# Designing a nanobody against a Vibrio thioredoxin domain

The target is a thioredoxin domain-containing protein from Vibrio, or possibly one domain of it. The site is a largely hydrophobic surface formed by helices, beta strands and nearby loops.

Target sequence: MQSPFIVEITEQNFREALEGSMNTPVLIHFWANAQPESAQILPELQSLAQQYNGAFTLALLNCEDQPALASQCGVQALPTIALF

Starting binder, a 125-residue nanobody: QVQLVESGGGLVQAGGSLRLACIASGRTDRIFAYAWFRQAPGKEREFVAAILVITGIAYYGESVKGRFTISRDNAKNTVYLQMNRLKPEDTAVYFCAAAGGRLFSPSSPEDYDFWGQGTQVTVSS

Computed backbone of the complex, before any changes:
Amino acid sequence: MQSPFIVEITEQNFREALEGSMNTPVLIHFWANAQPESAQILPELQSLAQQYNGAFTLALLNCEDQPALASQCGVQALPTIALF
Amino acid sequence: QVQLVESGGGLVQAGGSLRLACIASGRTDRIFAYAWFRQAPGKEREFVAAILVITGIAYYGESVKGRFTISRDNAKNTVYLQMNRLKPEDTAVYFCAAAGGRLFSPSSPEDYDFWGQGTQVTVSS
């Protein structure tokens, strides 16, 4: 079951996710399988987002799937966090 | 302008505990994360722990995971590092750091804009 408080970021939805931050804080977590430390925290982040029940939105950006967007955001190391 | 002042360092025997504090002052309303880093003589600065201000989510370095806990008291603008089961390898100067930018990697010291002077922790056998 997909959580309404967790979103997978793509170029198509990135702007809408950031616009939502006007009402609810957005935490963007940049990760990749090639950087295991960035992936290992994902279950904890997802659990916290569900526990917080909408107090913040967890936006997950897989840098292997979205390399151009990660580059445009200035990501140089993983994990990287963006807070809105 | 953000100032960070660490305290709580000292000498402790292996297996013991210490609690470090970092008091933040100045324009702290623009800080998004606090972190602890440490540096032993002759070694590179090592990431210890970070905490996000709004969510309270914490990140830990592998060498301290399960033994150290970072926390924050919002009312006092104070960040704590509870260090349990200390080992001689934990001997270092511990630095508090703060990120003033919205984009940062928790383990990268380059992404932290403000730094304290450091407090010495020495763990004896």

Numbering is sequential along each chain, with no antibody scheme. All structures and binding outcomes here are computer predictions, not measurements.

At the start, the binder's CDR2 loop lies against the target's helical residues Ile41, Leu45 and Leu48. In CDR3, Arg102 and Phe104 form backbone hydrogen bonds with the target's strand residues Leu83 and Ile81.

1. Should we expect Phe32 to Trp and Leu52 to Phe to leave binding intact? No, predicted binding is far worse than at the start. The original side chains rest on the target's Leu83 and Leu27, respectively. Larger ones may crowd those spots, but the variant has no reliable pose to inspect.

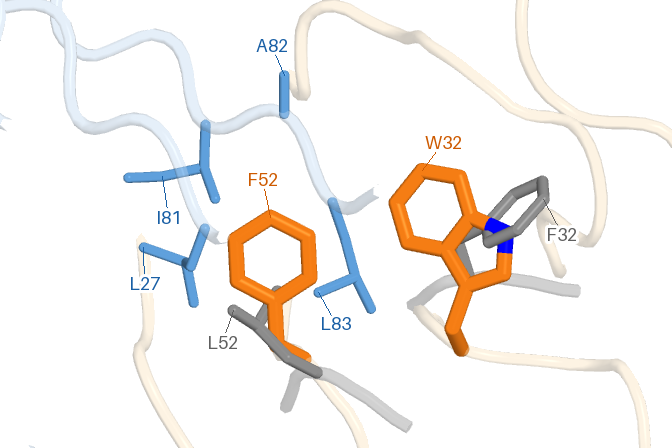
Leu52 to Phe and Phe32 to Trp, with old side chains gray, new ones orange, and target residues, including Leu27 and Leu83, blue. These views use one predicted model apiece and draw its polar contacts as dashes; a bond that most other predictions lack is treated as absent in the text.

2. Is binding preserved with Ile57 to Trp, Ser105 to Trp and Pro106 to Tyr? No, it is predicted to fall sharply. Ile57 sits against target Leu45 and Leu48, Ser105 hydrogen-bonds to the backbone of target Pro79, and Pro106 meets target Pro79 and Ile81. Three aromatic replacements may not fit, and the binder's placement becomes uncertain.

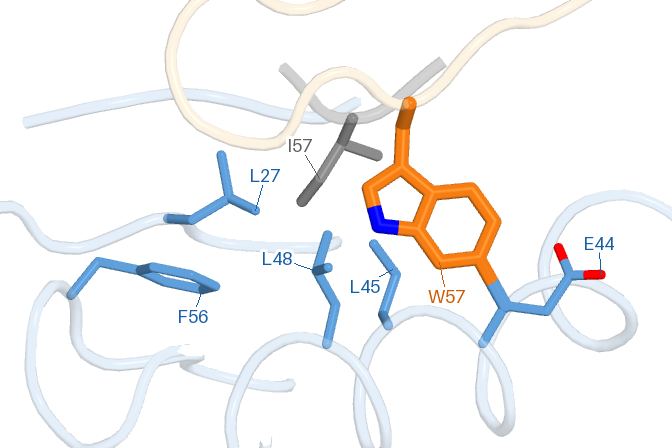
Ile57 to Trp beside target Leu45 and Leu48.

3. Do Thr55 to Leu, Leu103 to Val and Ser107 to Tyr push affinity up or down? Up, in the prediction, making this the best design so far. Leu55 keeps threonine's contacts with target Tyr52 and Phe56 and adds Leu27. Val103 retains target Ala82 but gives up Gly74 and Thr80, while Tyr107 reaches target Glu37 and Pro79, where serine had no lasting contact. Elsewhere, binder Lys65 gains a salt bridge to target Glu44. Fuller coverage of hydrophobic surface may explain the gain, though no single change can be credited.

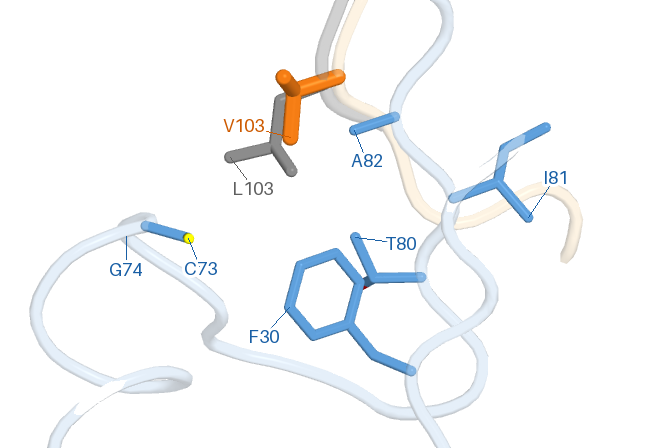
Leu103 to Val near target Gly74, Thr80 and Ala82.

4. Would Phe32 to Val, Arg102 to Ile and Ser108 to Asp be preferred over the best design so far? No, the variant is predicted to bind far worse. Val32 still touches target Leu83. Ile102 keeps the backbone pairing with that residue but loses arginine's extra hydrogen bond and its packing against target Leu83 and Phe84. Binder Phe104 also leaves Leu83, and Asp108 loses serine's faint touch on target Ala77.

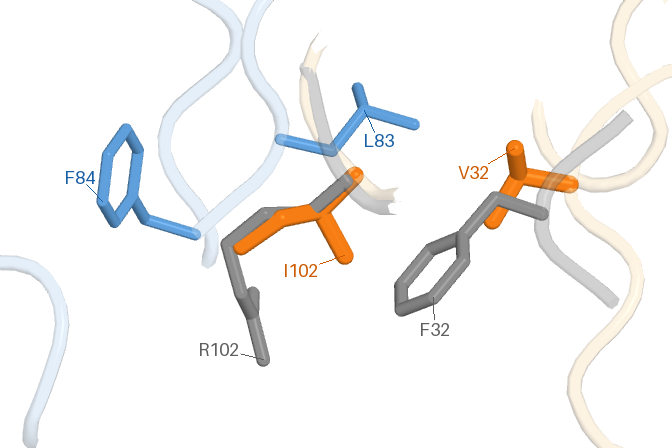
Arg102 to Ile and Phe32 to Val beside target Leu83 and Phe84.

5. Would Ile31 to Val, Phe32 to Val and Arg102 to Ile tighten or loosen the grip? Loosen it greatly, as modelled. Position 31 has no stable contact in either form. Ile102 does reach target Phe84, but arginine's extra hydrogen bond is gone, as are the salt bridge to target Glu44 and some packing on target Ile81 and Leu83.

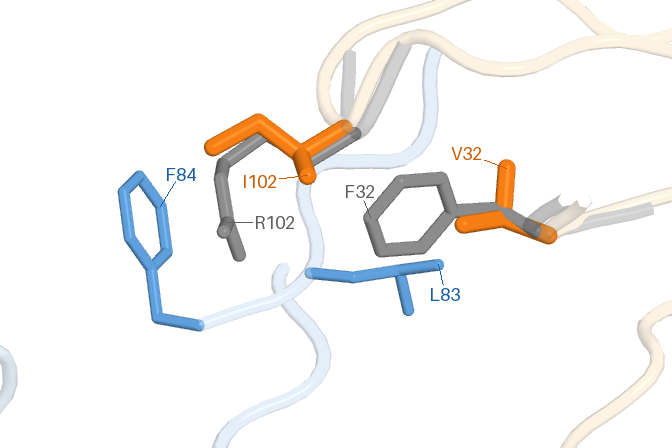
Target Leu83 and Phe84 with the changes Arg102 to Ile and Phe32 to Val.

6. Could Ile57 to Tyr, Phe104 to Tyr and Tyr107 to Ser give a tighter hold? No, the expected hold is much looser, with no dependable pose. The new tyrosines bring hydroxyl groups to positions that faced the target's Leu45, Leu48, Ile81 and Leu83, where burying them could be costly. Ser107 probably surrenders the ring's contacts with target Glu37 and Pro79.

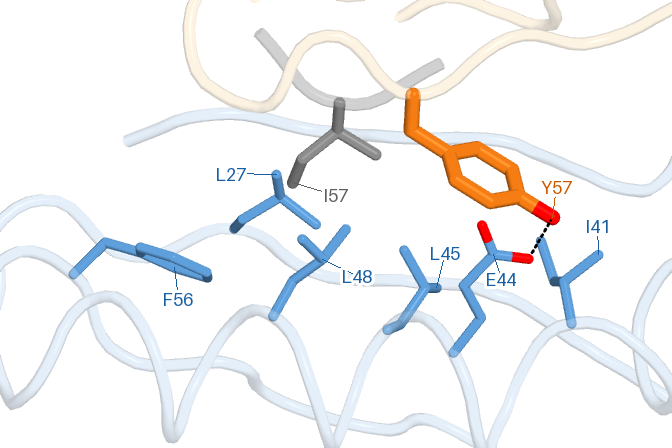
Ile57 to Tyr among target Ile41, Leu45 and Leu48.

7. Should Phe32 to Val and Arg102 to Ile, on their own, leave binding intact or change it? They change predicted binding, much for the worse. The extra hydrogen bond again disappears, binder Leu52 leaves target Ile81, and binder Phe104 leaves target Leu83. The pair is enough to harm this design, perhaps by thinning the packing along the strand.

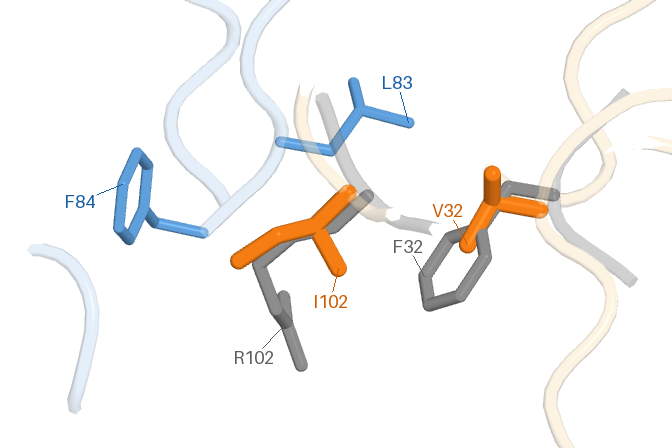
The Arg102 to Ile and Phe32 to Val pair at target Leu83 and Phe84.

8. Is binding preserved with Leu55 to Met, Ile57 to Val and Arg102 to Glu? No, computed binding is greatly reduced. Met55 loses target Leu27, the shorter Val57 loses target Leu45, and Glu102 keeps only the backbone pairing with target Leu83. Each change sheds packing, so any of them could contribute.

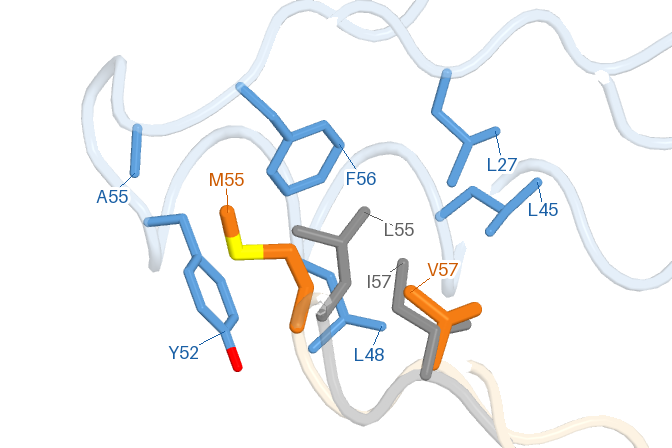
Leu55 to Met and Ile57 to Val near target Leu27, Leu45, Leu48 and Phe56.

9. Do Ile57 to Val, Ser105 to Thr and Tyr107 to Trp move affinity up or down? Far down, by prediction. Valine shortens the reach toward target Leu45, while the other two add bulk at positions that met target Pro79. Without a trustworthy pose, these are only possible causes.

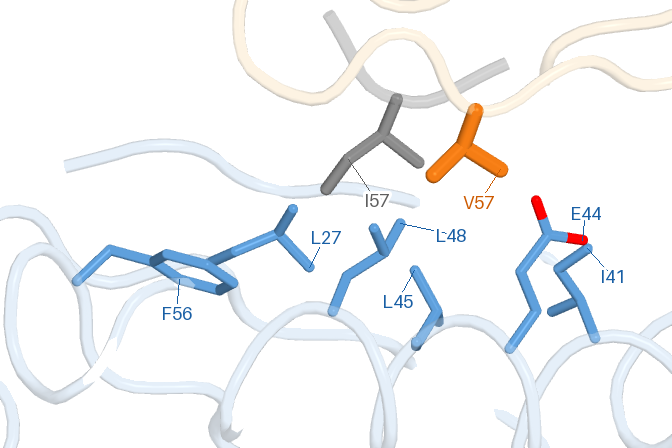
Ile57 to Val facing target Leu45 and Leu48.

10. Would Phe32 to Val, Ala99 to Pro and Ser108 to Asp be preferred for engaging the target? Yes, the variant is predicted to bind better, and all three changes carry forward. Val32 maintains contact with target Leu83, although binder Phe104 loses it, and neither Pro99 nor Asp108 steadily touches the target. The contacts do not explain the gain, but proline might stiffen CDR3 in a useful shape.

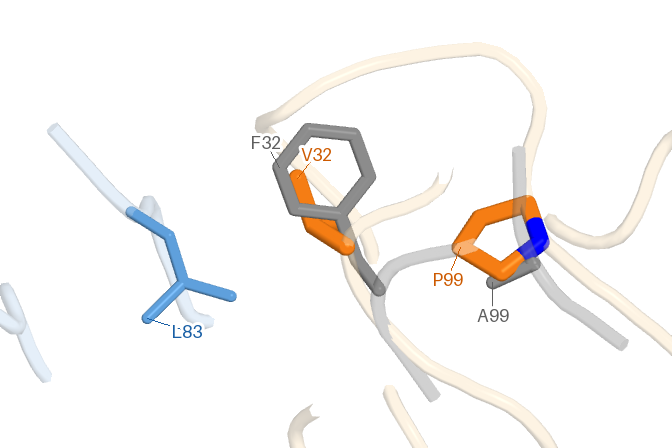
Phe32 to Val and Ala99 to Pro with target Leu83.

11. Would Leu52 to Lys, Tyr59 to Phe and Pro106 to Lys tighten or loosen the grip? The modelled grip loosens drastically, leaving no clear pose. Leu52 nestles among target Leu27, Ile81 and Leu83, and both Tyr59 and Pro106 also touch Ile81. Charged lysines probably suit this oily patch poorly, while the effect of removing tyrosine's hydroxyl cannot be separated out.

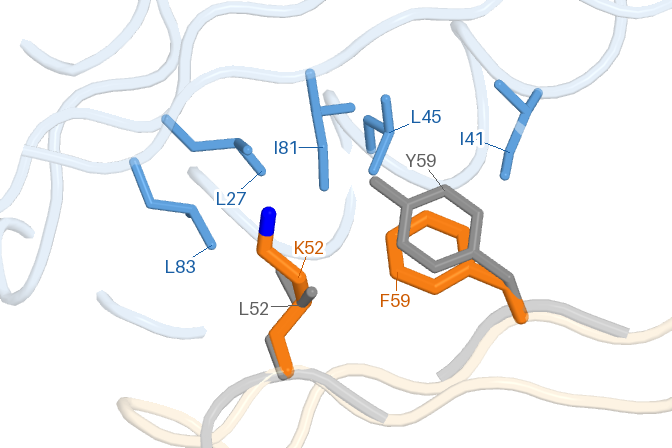
Tyr59 to Phe and Leu52 to Lys, laid onto the earlier design's pose, near target Leu27, Ile41 and Ile81.

12. Could Ile54 to Arg and Arg102 to Ile give a tighter hold? Yes, a tighter hold is predicted, and this becomes the best design so far. Arg54 leans on target Pro25, where isoleucine had no regular partner. Ile102 keeps the backbone bond to target Leu83 and packing on Phe84, though not arginine's other contacts. Val32 with Ile102 fared badly earlier, yet this design differs from trial 4 only by Pro99 and Arg54, suggesting that one or both accommodate or offset the pair.

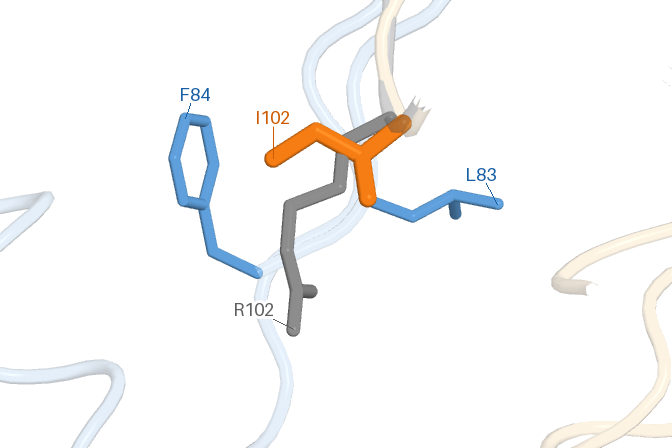
Arg102 to Ile alongside target Leu83 and Phe84.

13. Should we expect Ile102 to Phe, Phe104 to Met and Tyr107 to His to alter binding? Yes, it is computed to become far worse. The original residues pack against target Phe84, Ile81 and Pro79, respectively. Reshaping all three may upset CDR3's fit along the strand, though no convincing pose emerges to confirm it.

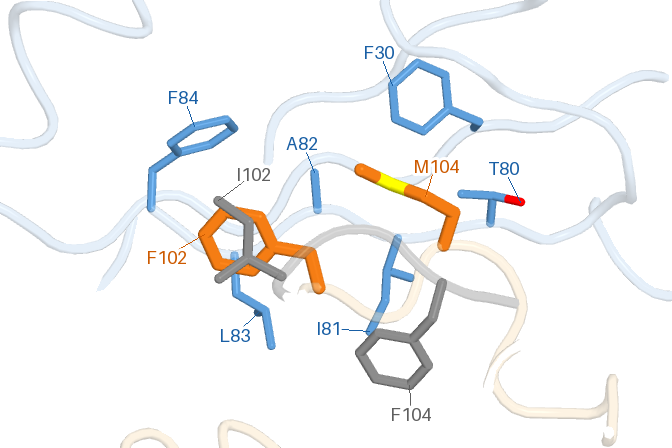
Ile102 to Phe and Phe104 to Met, overlaid on the earlier pose, by target Ile81, Leu83 and Phe84.

14. Does binding survive Ile57 to Leu, Ile102 to Val and Phe104 to Pro? It drops steeply in the prediction, and the pose is unresolved. Proline lacks a backbone amide hydrogen, so it could disrupt the pairing Phe104 makes with target Ile81. The other changes may disturb packing on target Leu48, Phe56 and Phe84.

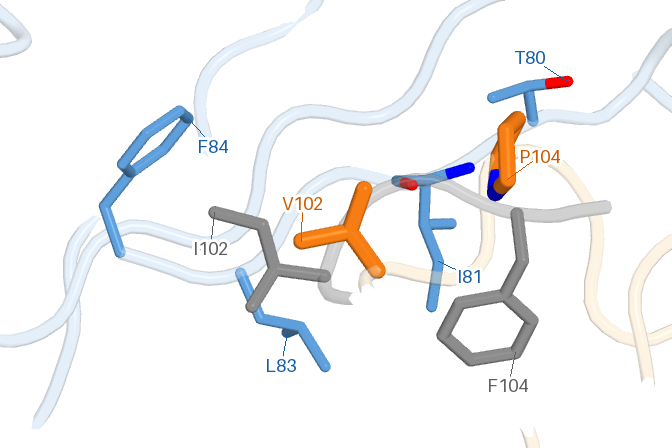
Ile102 to Val and Phe104 to Pro, placed on the earlier pose, by target Ile81 and Phe84.

15. Do Leu55 to Met, Tyr59 to Thr and Phe104 to Tyr raise or lower affinity? They lower predicted affinity greatly, with no settled placement. Leu55 covers target Pro25 and Phe56, while the two rings share target Ile81. Threonine may be too short to replace Tyr59, and a hydroxyl at position 104 may lack a partner.

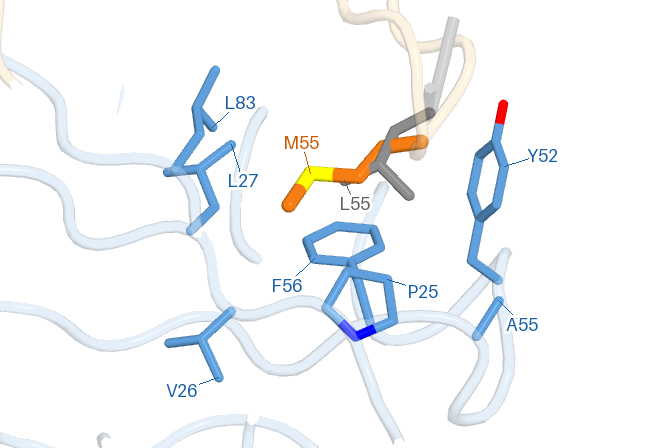
Leu55 to Met near target Pro25, Tyr52 and Phe56.

16. Would Leu55 to Tyr and Gly56 to Arg be preferred? No, the best design so far is expected to bind far better. Tyr55 keeps leucine's contacts, and Arg56, like glycine, only grazes target Tyr52. Binder Leu52 loses target Leu27 while binder Phe104 regains target Leu83, an exchange that hardly explains so large a drop.

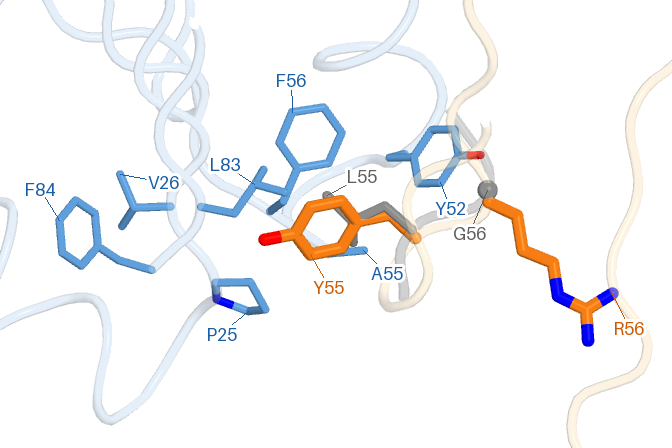
Leu55 to Tyr and Gly56 to Arg beside target Pro25, Tyr52 and Phe56.

17. Would Gly56 to Tyr and Ser105 to Asn tighten or loosen the grip? Loosen it considerably, by prediction. Asn105 keeps the hydrogen bond to target Pro79 and adds packing there, Tyr56 merely brushes target Tyr52, and binder Tyr59 loses target Ile81. The cause is unclear, though CDR2 may need glycine's backbone freedom.

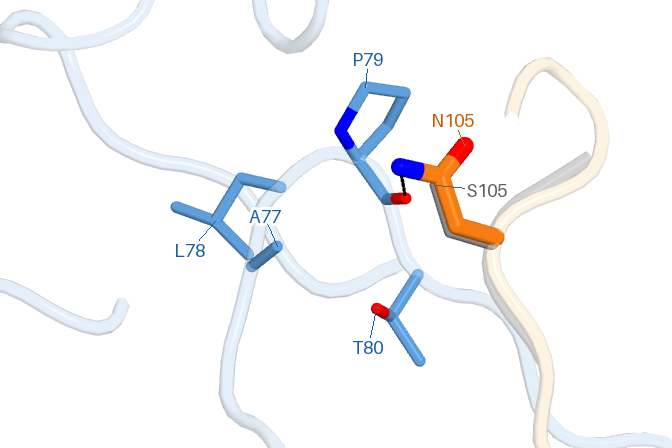
Ser105 to Asn near target Leu78, Pro79 and Thr80.

18. Could Gly56 to Ala, Tyr59 to Pro and Phe104 to Gly strengthen the hold? No, the computed hold is far weaker and the pose doubtful. Removing both rings likely uncovers target Ile41 and Ile81, and all three changes alter backbone flexibility.

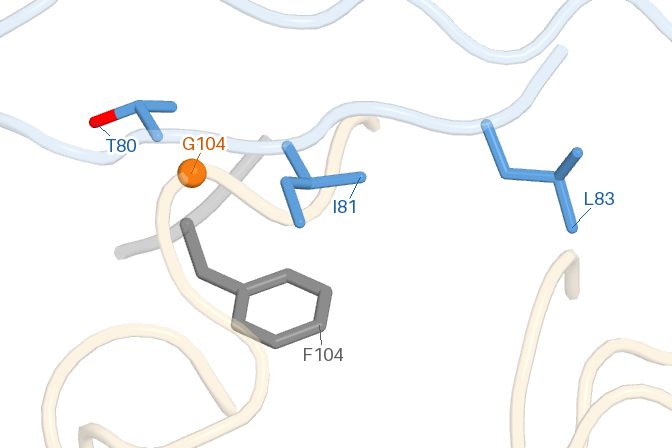
Phe104 to Gly beside target Thr80, Ile81 and Leu83.

19. Should Arg54 to Ala, Tyr59 to Trp and Phe104 to Pro leave binding intact? No, predicted binding is much worse, with no credible pose. Alanine may fall short of target Pro25, tryptophan may crowd target Ile41 and Ile81, and proline again threatens the strand pairing.

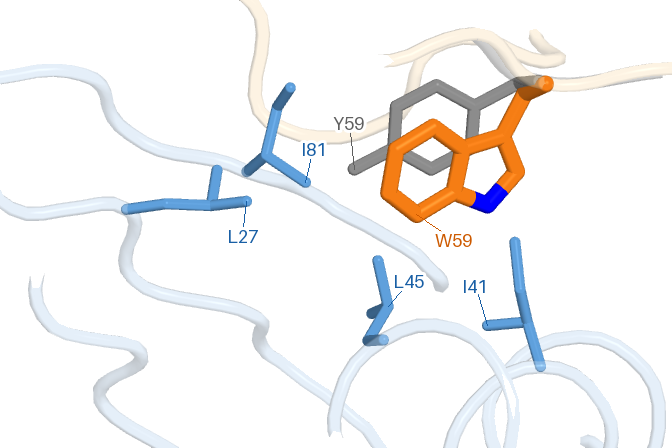
Tyr59 to Trp, superimposed on the earlier pose, near target Ile41 and Ile81.

The overall best design comes from trial 12 and is predicted to bind far better than the start, with a confidently modelled interface. It carries Val32, Arg54, Leu55, Pro99, Ile102, Val103, Tyr107 and Asp108.

Final sequence: QVQLVESGGGLVQAGGSLRLACIASGRTDRIVAYAWFRQAPGKEREFVAAILVRLGIAYYGESVKGRFTISRDNAKNTVYLQMNRLKPEDTAVYFCAAPGGIVFSPYDPEDYDFWGQGTQVTVSS

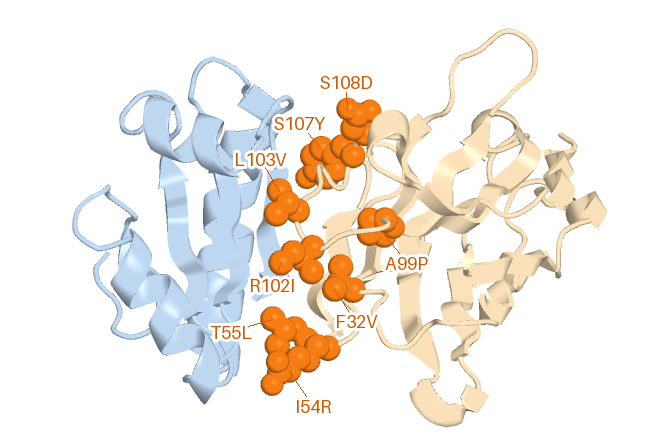
The final complex, with the target pale blue, the binder pale orange, and side chains that differ from the start as orange spheres.

For this target, the predictions favor backbone pairing surrounded by well-sized hydrophobic side chains. Binder positions 102 and 104 hydrogen-bond to target Leu83 and Ile81, with phenylalanine favored at 104 and arginine or isoleucine at 102, depending on the rest of the design. Small, polar Ser105 and aromatic Tyr107 engage target Pro79. In CDR2, aliphatic Leu52, Leu55 and Ile57 and aromatic Tyr59 cover the hydrophobic face, while binder Arg54 and Lys65 reach target Pro25 and Glu44.

The predictions argue against charge or extra bulk at binder positions 52 and 106, and against replacing Gly56, Ile57, Tyr59, Phe104 or Ser105. Because those changes always come in combinations, each warning about a single position remains an inference.